User: What is the target, and where does the binder sit on it?

Expert: It is a carrier domain-containing protein from Arcanobacterium, possibly just one domain of it. The site is largely helical, with nonpolar patches among many acidic residues. All structures and binding effects here are computed predictions, with no experimental measurement behind them.

User: Here is the target: MDNTDPRDLALAQIRVALDDIAPEINDDEIVPDARLVDDLGLDEVSVWALVTNVEMISKKHVADSAIHALSSVEDLMVLIMDEPATSQEDDAQDLASAAADLASLFNR

And the starting minibinder: KRLRKLRKKRLKKRKKRYKRILKSFFKLAERWAEELSEDSKDSEIIRKLEILREKMLEFIEKLEGIEEDDEERMKIIREMMKKIIKLINKIRKR

A model of the two together, with the target as the first chain:
Amino acid sequence: MDNTDPRDLALAQIRVALDDIAPEINDDEIVPDARLVDDLGLDEVSVWALVTNVEMISKKHVADSAIHALSSVEDLMVLIMDEPATSQEDDAQDLASAAADLASLFNR
Amino acid sequence: KRLRKLRKKRLKKRKKRYKRILKSFFKLAERWAEELSEDSKDSEIIRKLEILREKMLEFIEKLEGIEEDDEERMKIIREMMKKIIKLINKIRKR
Repeated sequence: MDNTDPRDLALAQIRVALDDIAPEINDDEIVPDARLVDDLGLDEVSVWALVTNVEMISKKHVADSAIHALSSVEDLMVLIMDEPATSQEDDAQDLASAAADLASLFNR
Repeated sequence: KRLRKLRKKRLKKRKKRYKRILKSFFKLAERWAEELSEDSKDSEIIRKLEILREKMLEFIEKLEGIEEDDEERMKIIREMMKKIIKLINKIRKR
């Protein structure tokens, strides 16, 4: 029934992830050739947040070093298409610890 | 004068985007806390979530106070945003 091309799936996932952080960017702008910074106007923080949202949606892992090399939407599409669907353990106790760690960030 | 207005407009757009990122991650943390809290009488998770919300609100207030020529505070804000995002990533990876 639903014949989804892997590239189309990856692009759709990126569009969903972007809508959460930058809904002002139209889907027409979110094309494989689009440069994340130069065309979409994303800064370093927004690119990092985009990747995080994409990882959650796609259930894929993107290495920190690969994030630094990202230039275009297609670069991210390829990363989430190529990575194995390796599940990360959801650890409930880590959420409580993470909240405490996050609170400590404001001590700077 | 036109350059200053452009930079002020870009700063306002960046503030709005960072607030969305923070709110999105806050909603994610709430969902995780609800999934974890099968014991409804244990308030420790709820208390941790309240602390997280308060700190995110404080951060949003600091973000809103930044002026377009306050480059030092903007760098601090960007570094804290990256730390928050990395922390969220560590939770998911575990």

How do they meet?

Expert: The binder has three helices. Helix 1 runs past target Asp20, Glu24 and Ala49, helix 2 meets target Ala99 to Phe106, and helix 3 touches both that stretch and target Trp48.

User: Does N89I, in binder helix 3, weaken or strengthen predicted binding?

Expert: Neither; it's steady, so the starting design stays. Asn89 packs against target Thr52 and hydrogen-bonds to it, while isoleucine only grazes Thr52 and Glu55. That hydrogen bond seems dispensable.

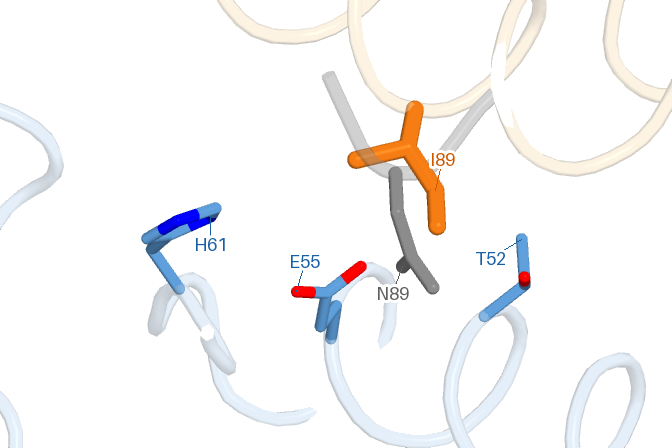
N89I near target Thr52, Glu55 and His61, with the old side chain gray, the new one orange and target residues blue. Dashes in these pictures mark polar contacts in a single prediction; some don't hold up in repeat predictions, and the text doesn't count them.

User: Tag the prediction for K55L, in helix 2: better, worse or tie.

Expert: Better, and it becomes the best design so far. Lys55 lies against target Ala103 and Phe106; the pose shifts, and leucine rests on Ala99 and Leu102. This nonpolar surface probably suits an uncharged side chain, though contacts also change elsewhere.

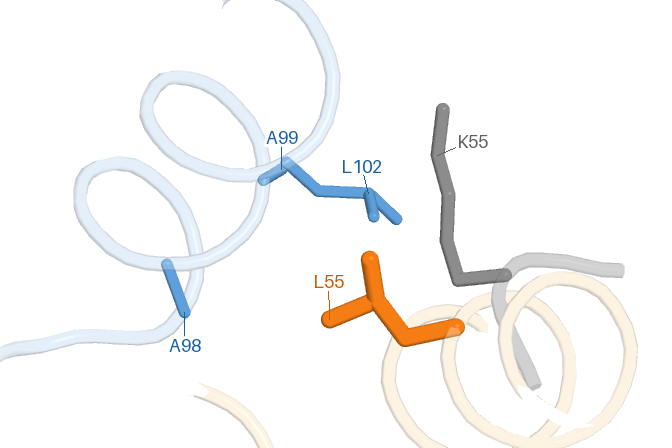
K55L with target Ala98, Ala99 and Leu102.

User: Does predicted binding survive L55A/L87I intact?

Expert: Yes, intact, but with no gain, so neither is kept. In another shifted pose, binder Ala55 touches target Leu102 and Phe106, while position 87 in helix 3 moves from target Asp94 and Leu95 to Ala98 and Leu102. Both positions stay nonpolar, and their separate effects are unknown.

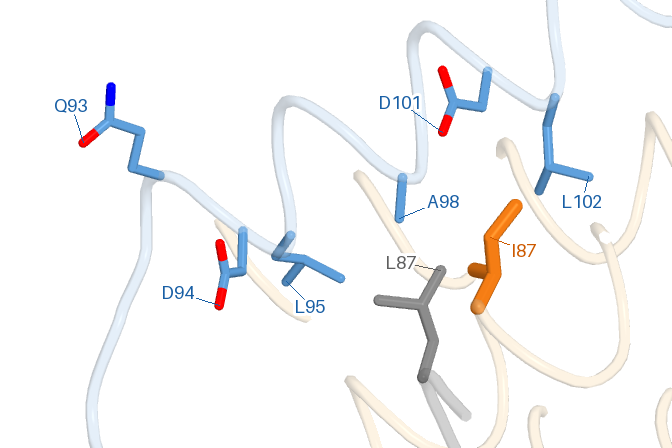
L87I with target Asp94, Leu95, Ala98 and Leu102.

User: True or false: L87F strengthens predicted binding.

Expert: False; it is essentially unchanged, and Leu87 stays. The ring keeps target Leu95 and trades Asp94 for Ala98 and Ala99, but binder Lys48 and Leu52 lose Leu95. The gains and losses may cancel.

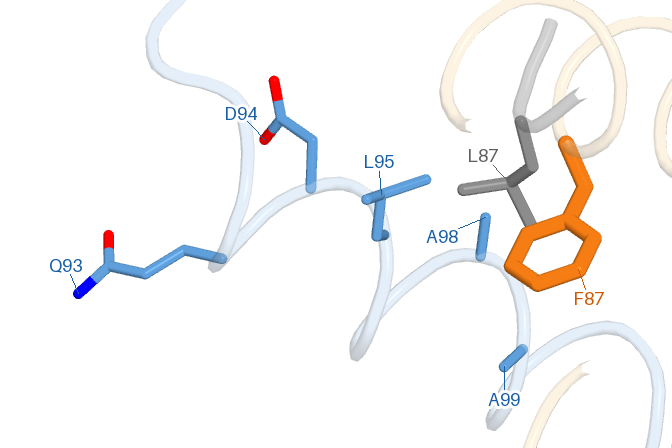
L87F with target Leu95, Ala98 and Ala99.

User: Is R14K/K48F expected to weaken or strengthen binding?

Expert: Strengthen, and both are carried forward. In helix 1, arginine and lysine alike only brush target Asp43. In helix 2, Lys48 touches target Leu95, whereas phenylalanine spans Leu95, Ala99 and Leu102 in a shifted pose. A ring on that nonpolar patch is a plausible explanation, but neither substitution is tested alone.

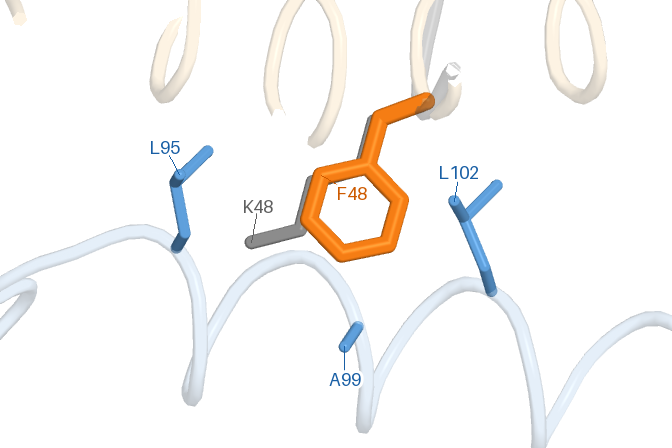
K48F with target Leu95, Ala99 and Leu102.

User: Is M80L, in helix 3, predicted to be better, worse or a tie?

Expert: Worse, so Met80 stays. Methionine rests on target Leu105, and leucine adds Leu102 and Phe106. The extra contacts don't account for a decline.

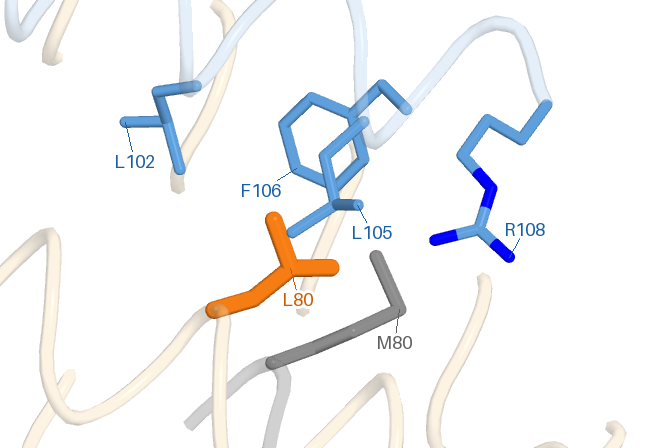
M80L with target Leu102, Leu105 and Phe106.

User: Does binding hold up in the model with N89K?

Expert: Yes, and it improves, making this the best design so far. Asparagine's hydrogen bond to target Thr52 gives way to salt bridges with Glu55 and Asp64, a hydrogen bond to the Val62 backbone, and packing on Trp48 and Glu55. Since isoleucine only ties here, lysine's reach and positive charge probably matter.

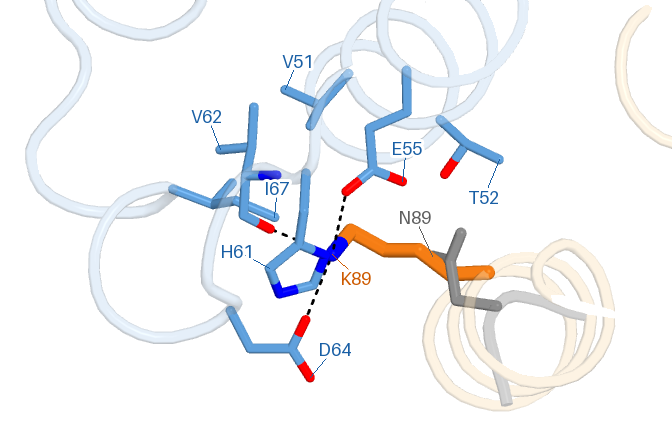
N89K with target Thr52, Glu55, Val62 and Asp64.

User: True or false: with Lys89 in place, M80L strengthens predicted binding.

Expert: False; it gets weaker, and the mutant is dropped. Both side chains touch target Leu105, so the contacts leave the loss unexplained.

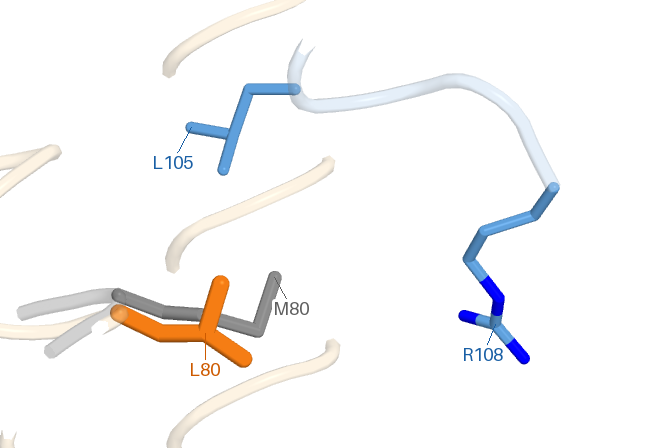
M80L with target Leu105 and Arg108.

User: Does L87V weaken or strengthen computed binding?

Expert: Neither, and leucine remains. Leu87 now touches target Ala98, Asp101 and Leu102, while the shorter valine keeps only Ala98. Binder Phe48 and Lys90 also pick up Ala98, perhaps compensating.

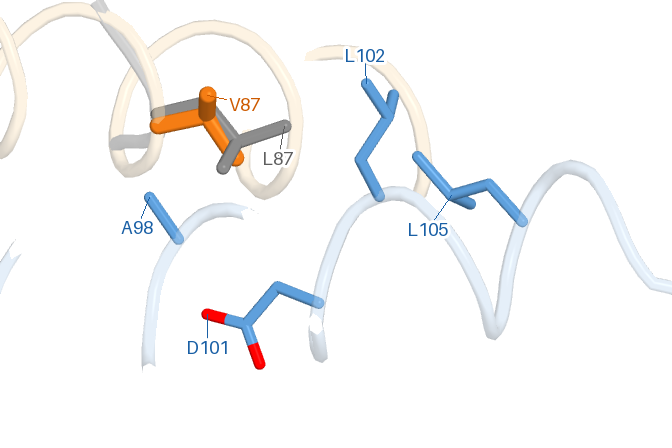
L87V with target Ala98, Asp101 and Leu102.

User: How would you tag the prediction for I21L, in binder helix 1?

Expert: Far worse, so isoleucine stays. Either side chain packs against the target's own Ile21 and Ala49, but the neighbors change. Binder Arg17 loses its hydrogen bond to target Ser46, binder Arg20 swaps packing on target Ile21 for a backbone hydrogen bond, and binder Phe25 leaves target Thr52. Moving the side chain's branch point may disturb how this helix sits.

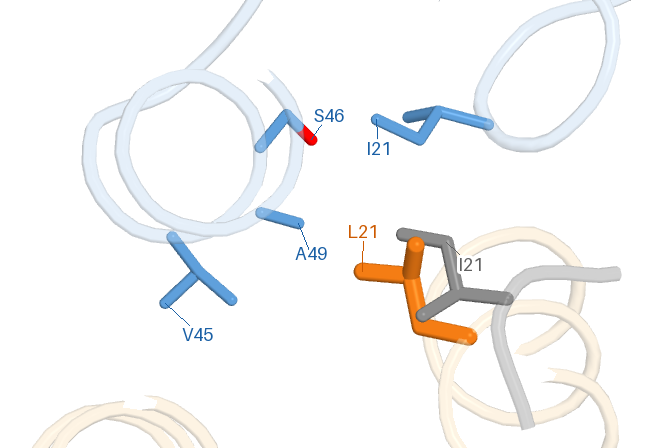
Binder I21L with target Ile21, Val45, Ser46 and Ala49.

User: Does predicted binding come through R17E, in the same helix, intact?

Expert: No, it weakens greatly, and Arg17 is retained. Arginine forms a salt bridge with target Glu24, hydrogen-bonds to Ser46 and packs on Ala22. Glutamate merely skims Ser46, and its negative charge is probably unwelcome near Glu24.

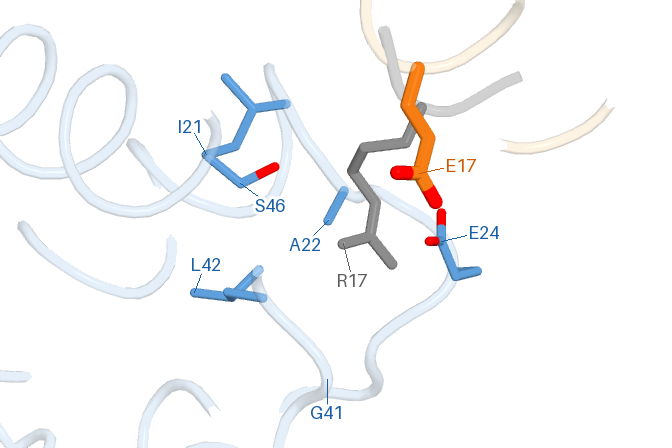
R17E with target Ala22, Glu24 and Ser46.

User: True or false: M80F is predicted to strengthen binding.

Expert: False; it gets weaker, so methionine stays. The ring extends beyond target Leu105 to Leu102 and Phe106, but binder Ile51 loses those same residues and binder Leu55 loses Leu105. Given leucine's results too, this spot may need methionine's flexible, unbranched chain.

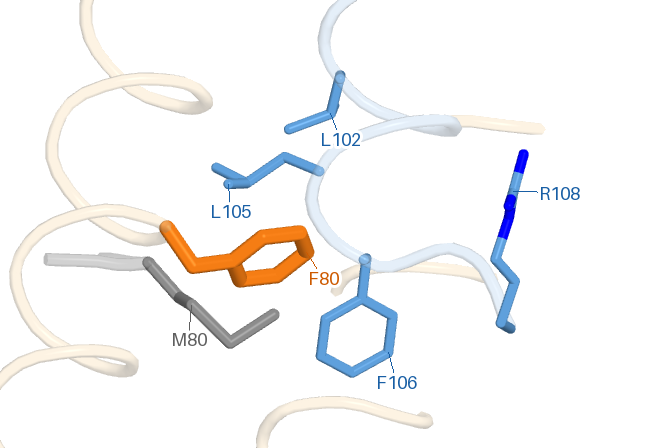
M80F with target Leu102, Leu105 and Phe106.

User: Does I85F, in helix 3, weaken or strengthen modelled binding?

Expert: Neither; it's steady and isn't adopted. Isoleucine sits on target Trp48 and Ala49, and phenylalanine also reaches Val45 and Thr52. There seems to be room for a ring, but no reward for it.

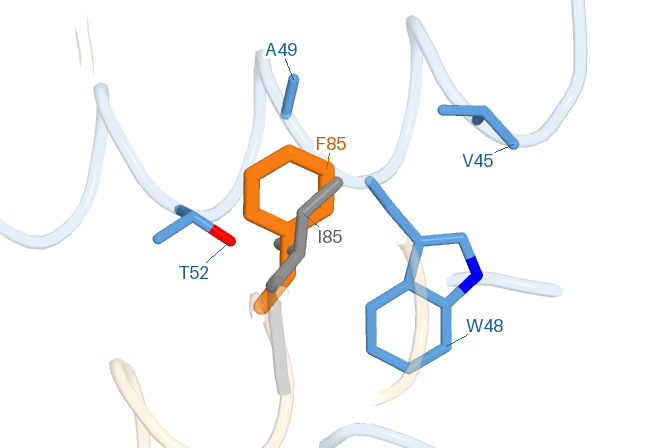
I85F with target Val45, Trp48, Ala49 and Thr52.

User: Better, worse or tie: what is predicted for L28K, in helix 1?

Expert: Better, and it is now the best design so far. Leucine packs against target Met56. Lysine keeps that contact and adds a salt bridge to Asp20 and a hydrogen bond to Asn53. Its hydrocarbon stem can apparently stand in for leucine while its charged tip serves the polar neighbors.

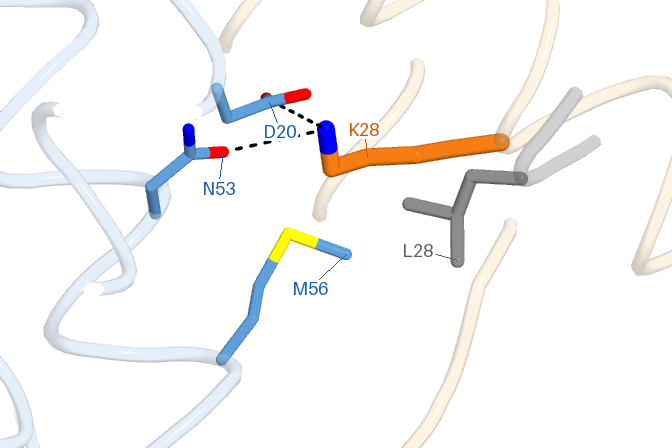
L28K with target Asp20, Asn53 and Met56.

User: Is binding expected to survive L55H intact?

Expert: No, it weakens, and Leu55 stays. Leucine now touches target Leu102 and Phe106, but histidine keeps only Phe106. Binder Trp32 and Leu36 also lose target Leu95. A polar ring is probably a poorer match for this oily surface.

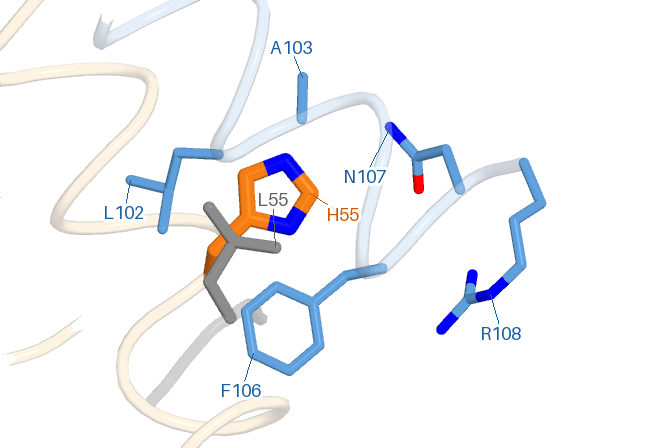
L55H with target Leu102, Ala103 and Phe106.

User: True or false: M80L/K93A strengthens computed binding.

Expert: False; it gets weaker, and both are discarded. Position 80 touches target Leu105 and Phe106 either way, and binder loop position 93 has no lasting target contact before or after. Binder Trp32 loses target Leu95 and Ala98. The earlier M80L mutants make leucine the suspect, though K93A could contribute.

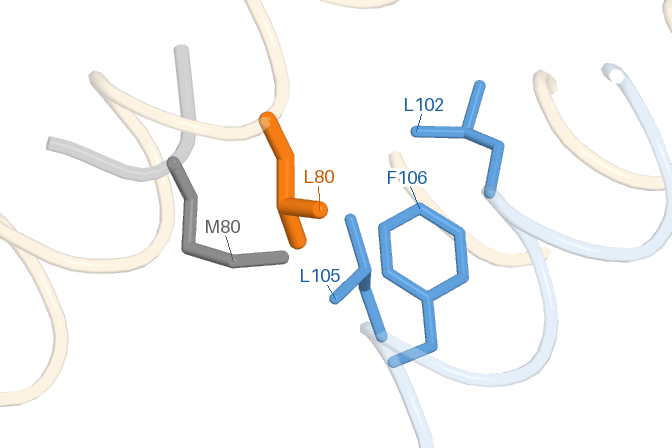
M80L with target Leu102, Leu105 and Phe106.

User: Does L55Q/K93A weaken or strengthen predicted binding?

Expert: It weakens it, so neither is kept. Glutamine retains leucine's contacts with target Leu102 and Phe106, binder Ala93 just grazes target Gln88, and binder Trp32 again loses target Leu95 and Ala98. An amide on a nonpolar patch may be costly, as histidine suggests, but its effect can't be separated from K93A's.

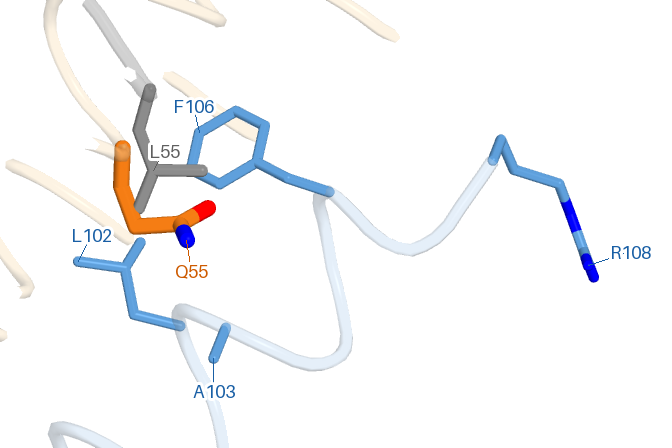
L55Q with target Leu102, Ala103 and Phe106.

User: Which tag fits the prediction for K41A/R78E?

Expert: Tie, leaving the best design so far unchanged. Binder loop position 41 has no stable hold on the target with either residue. In helix 3, Arg78 packs against target Val45, which glutamate hardly reaches, while binder Lys82 picks it up. Binder Trp32 loses target Leu95 and Ala98 here too, so that loss need not mean weaker predicted binding.

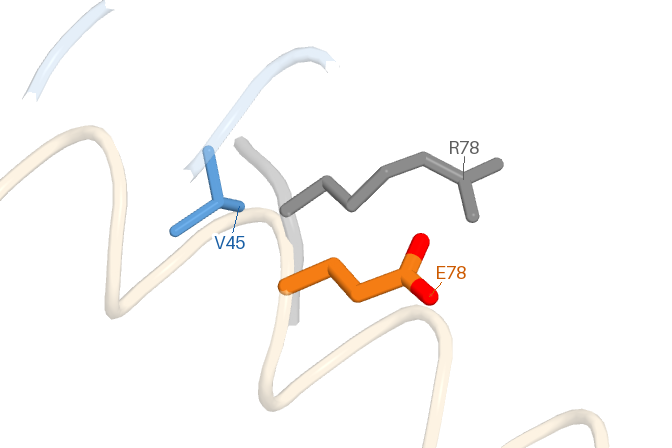
R78E with target Val45.

User: Does predicted binding survive M80L alone, now that Lys28 is present?

Expert: No, it weakens, and Met80 stays. Leucine keeps target Leu105 and Phe106, but binder Glu58 loses its salt bridge to target Arg108, and binder Trp32 and Leu36 lose target Ala98 and Leu95, respectively. The preference for methionine is consistent, though its cause remains uncertain.

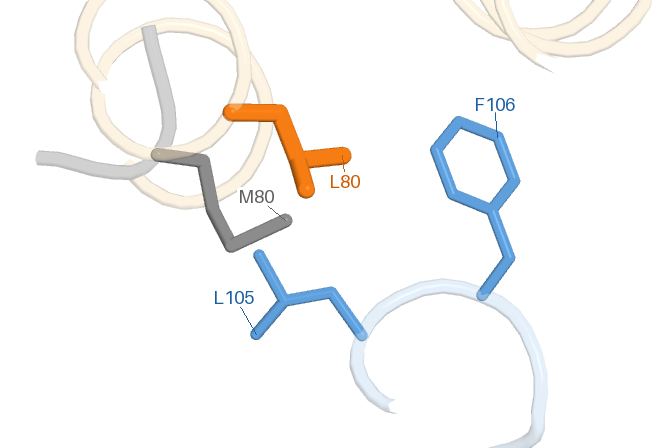
M80L with target Leu105 and Phe106.

User: Which design is best overall?

Expert: The one carrying R14K/L28K/K48F/K55L/N89K. It is predicted to bind far better than the starting design, and its interface is modelled with confidence.

Its sequence is: KRLRKLRKKRLKKKKKRYKRILKSFFKKAERWAEELSEDSKDSEIIRFLEILRELMLEFIEKLEGIEEDDEERMKIIREMMKKIIKLIKKIRKR

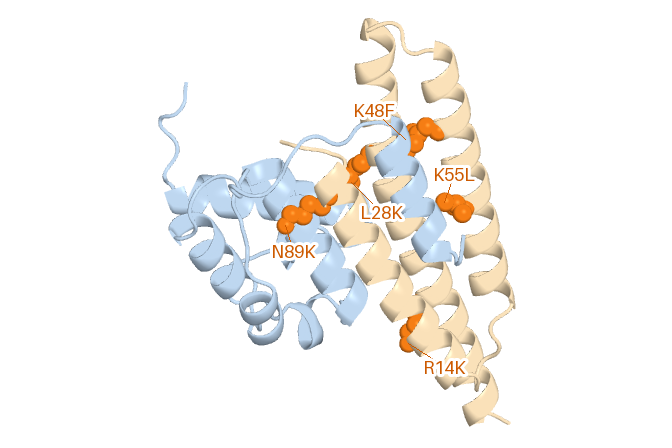
The final complex, with the target pale blue, the binder pale orange and side chains that differ from the start as orange spheres.

User: What does this target want from a binder?

Expert: The predictions favor long, positively charged side chains facing its acidic residues: binder Arg17 at target Glu24, Lys28 at Asp20, and Lys89 at Glu55. Against the target's nonpolar stretch from Leu95 to Phe106, they favor hydrophobic binder residues: Leu55, Met80 and probably Phe48, which is only tested alongside R14K. Binder Ile21, against target Ile21 and Ala49, seems to need its particular shape.

Binder positions 85 and 87 tolerate the other hydrophobic residues tried, without predicted gain. The predictions argue against glutamate at binder position 17, leucine at 21, leucine or phenylalanine at 80, and polar or charged residues at 55. Touching more of the target does not by itself improve predicted binding; matching the local charge and shape appears to matter more.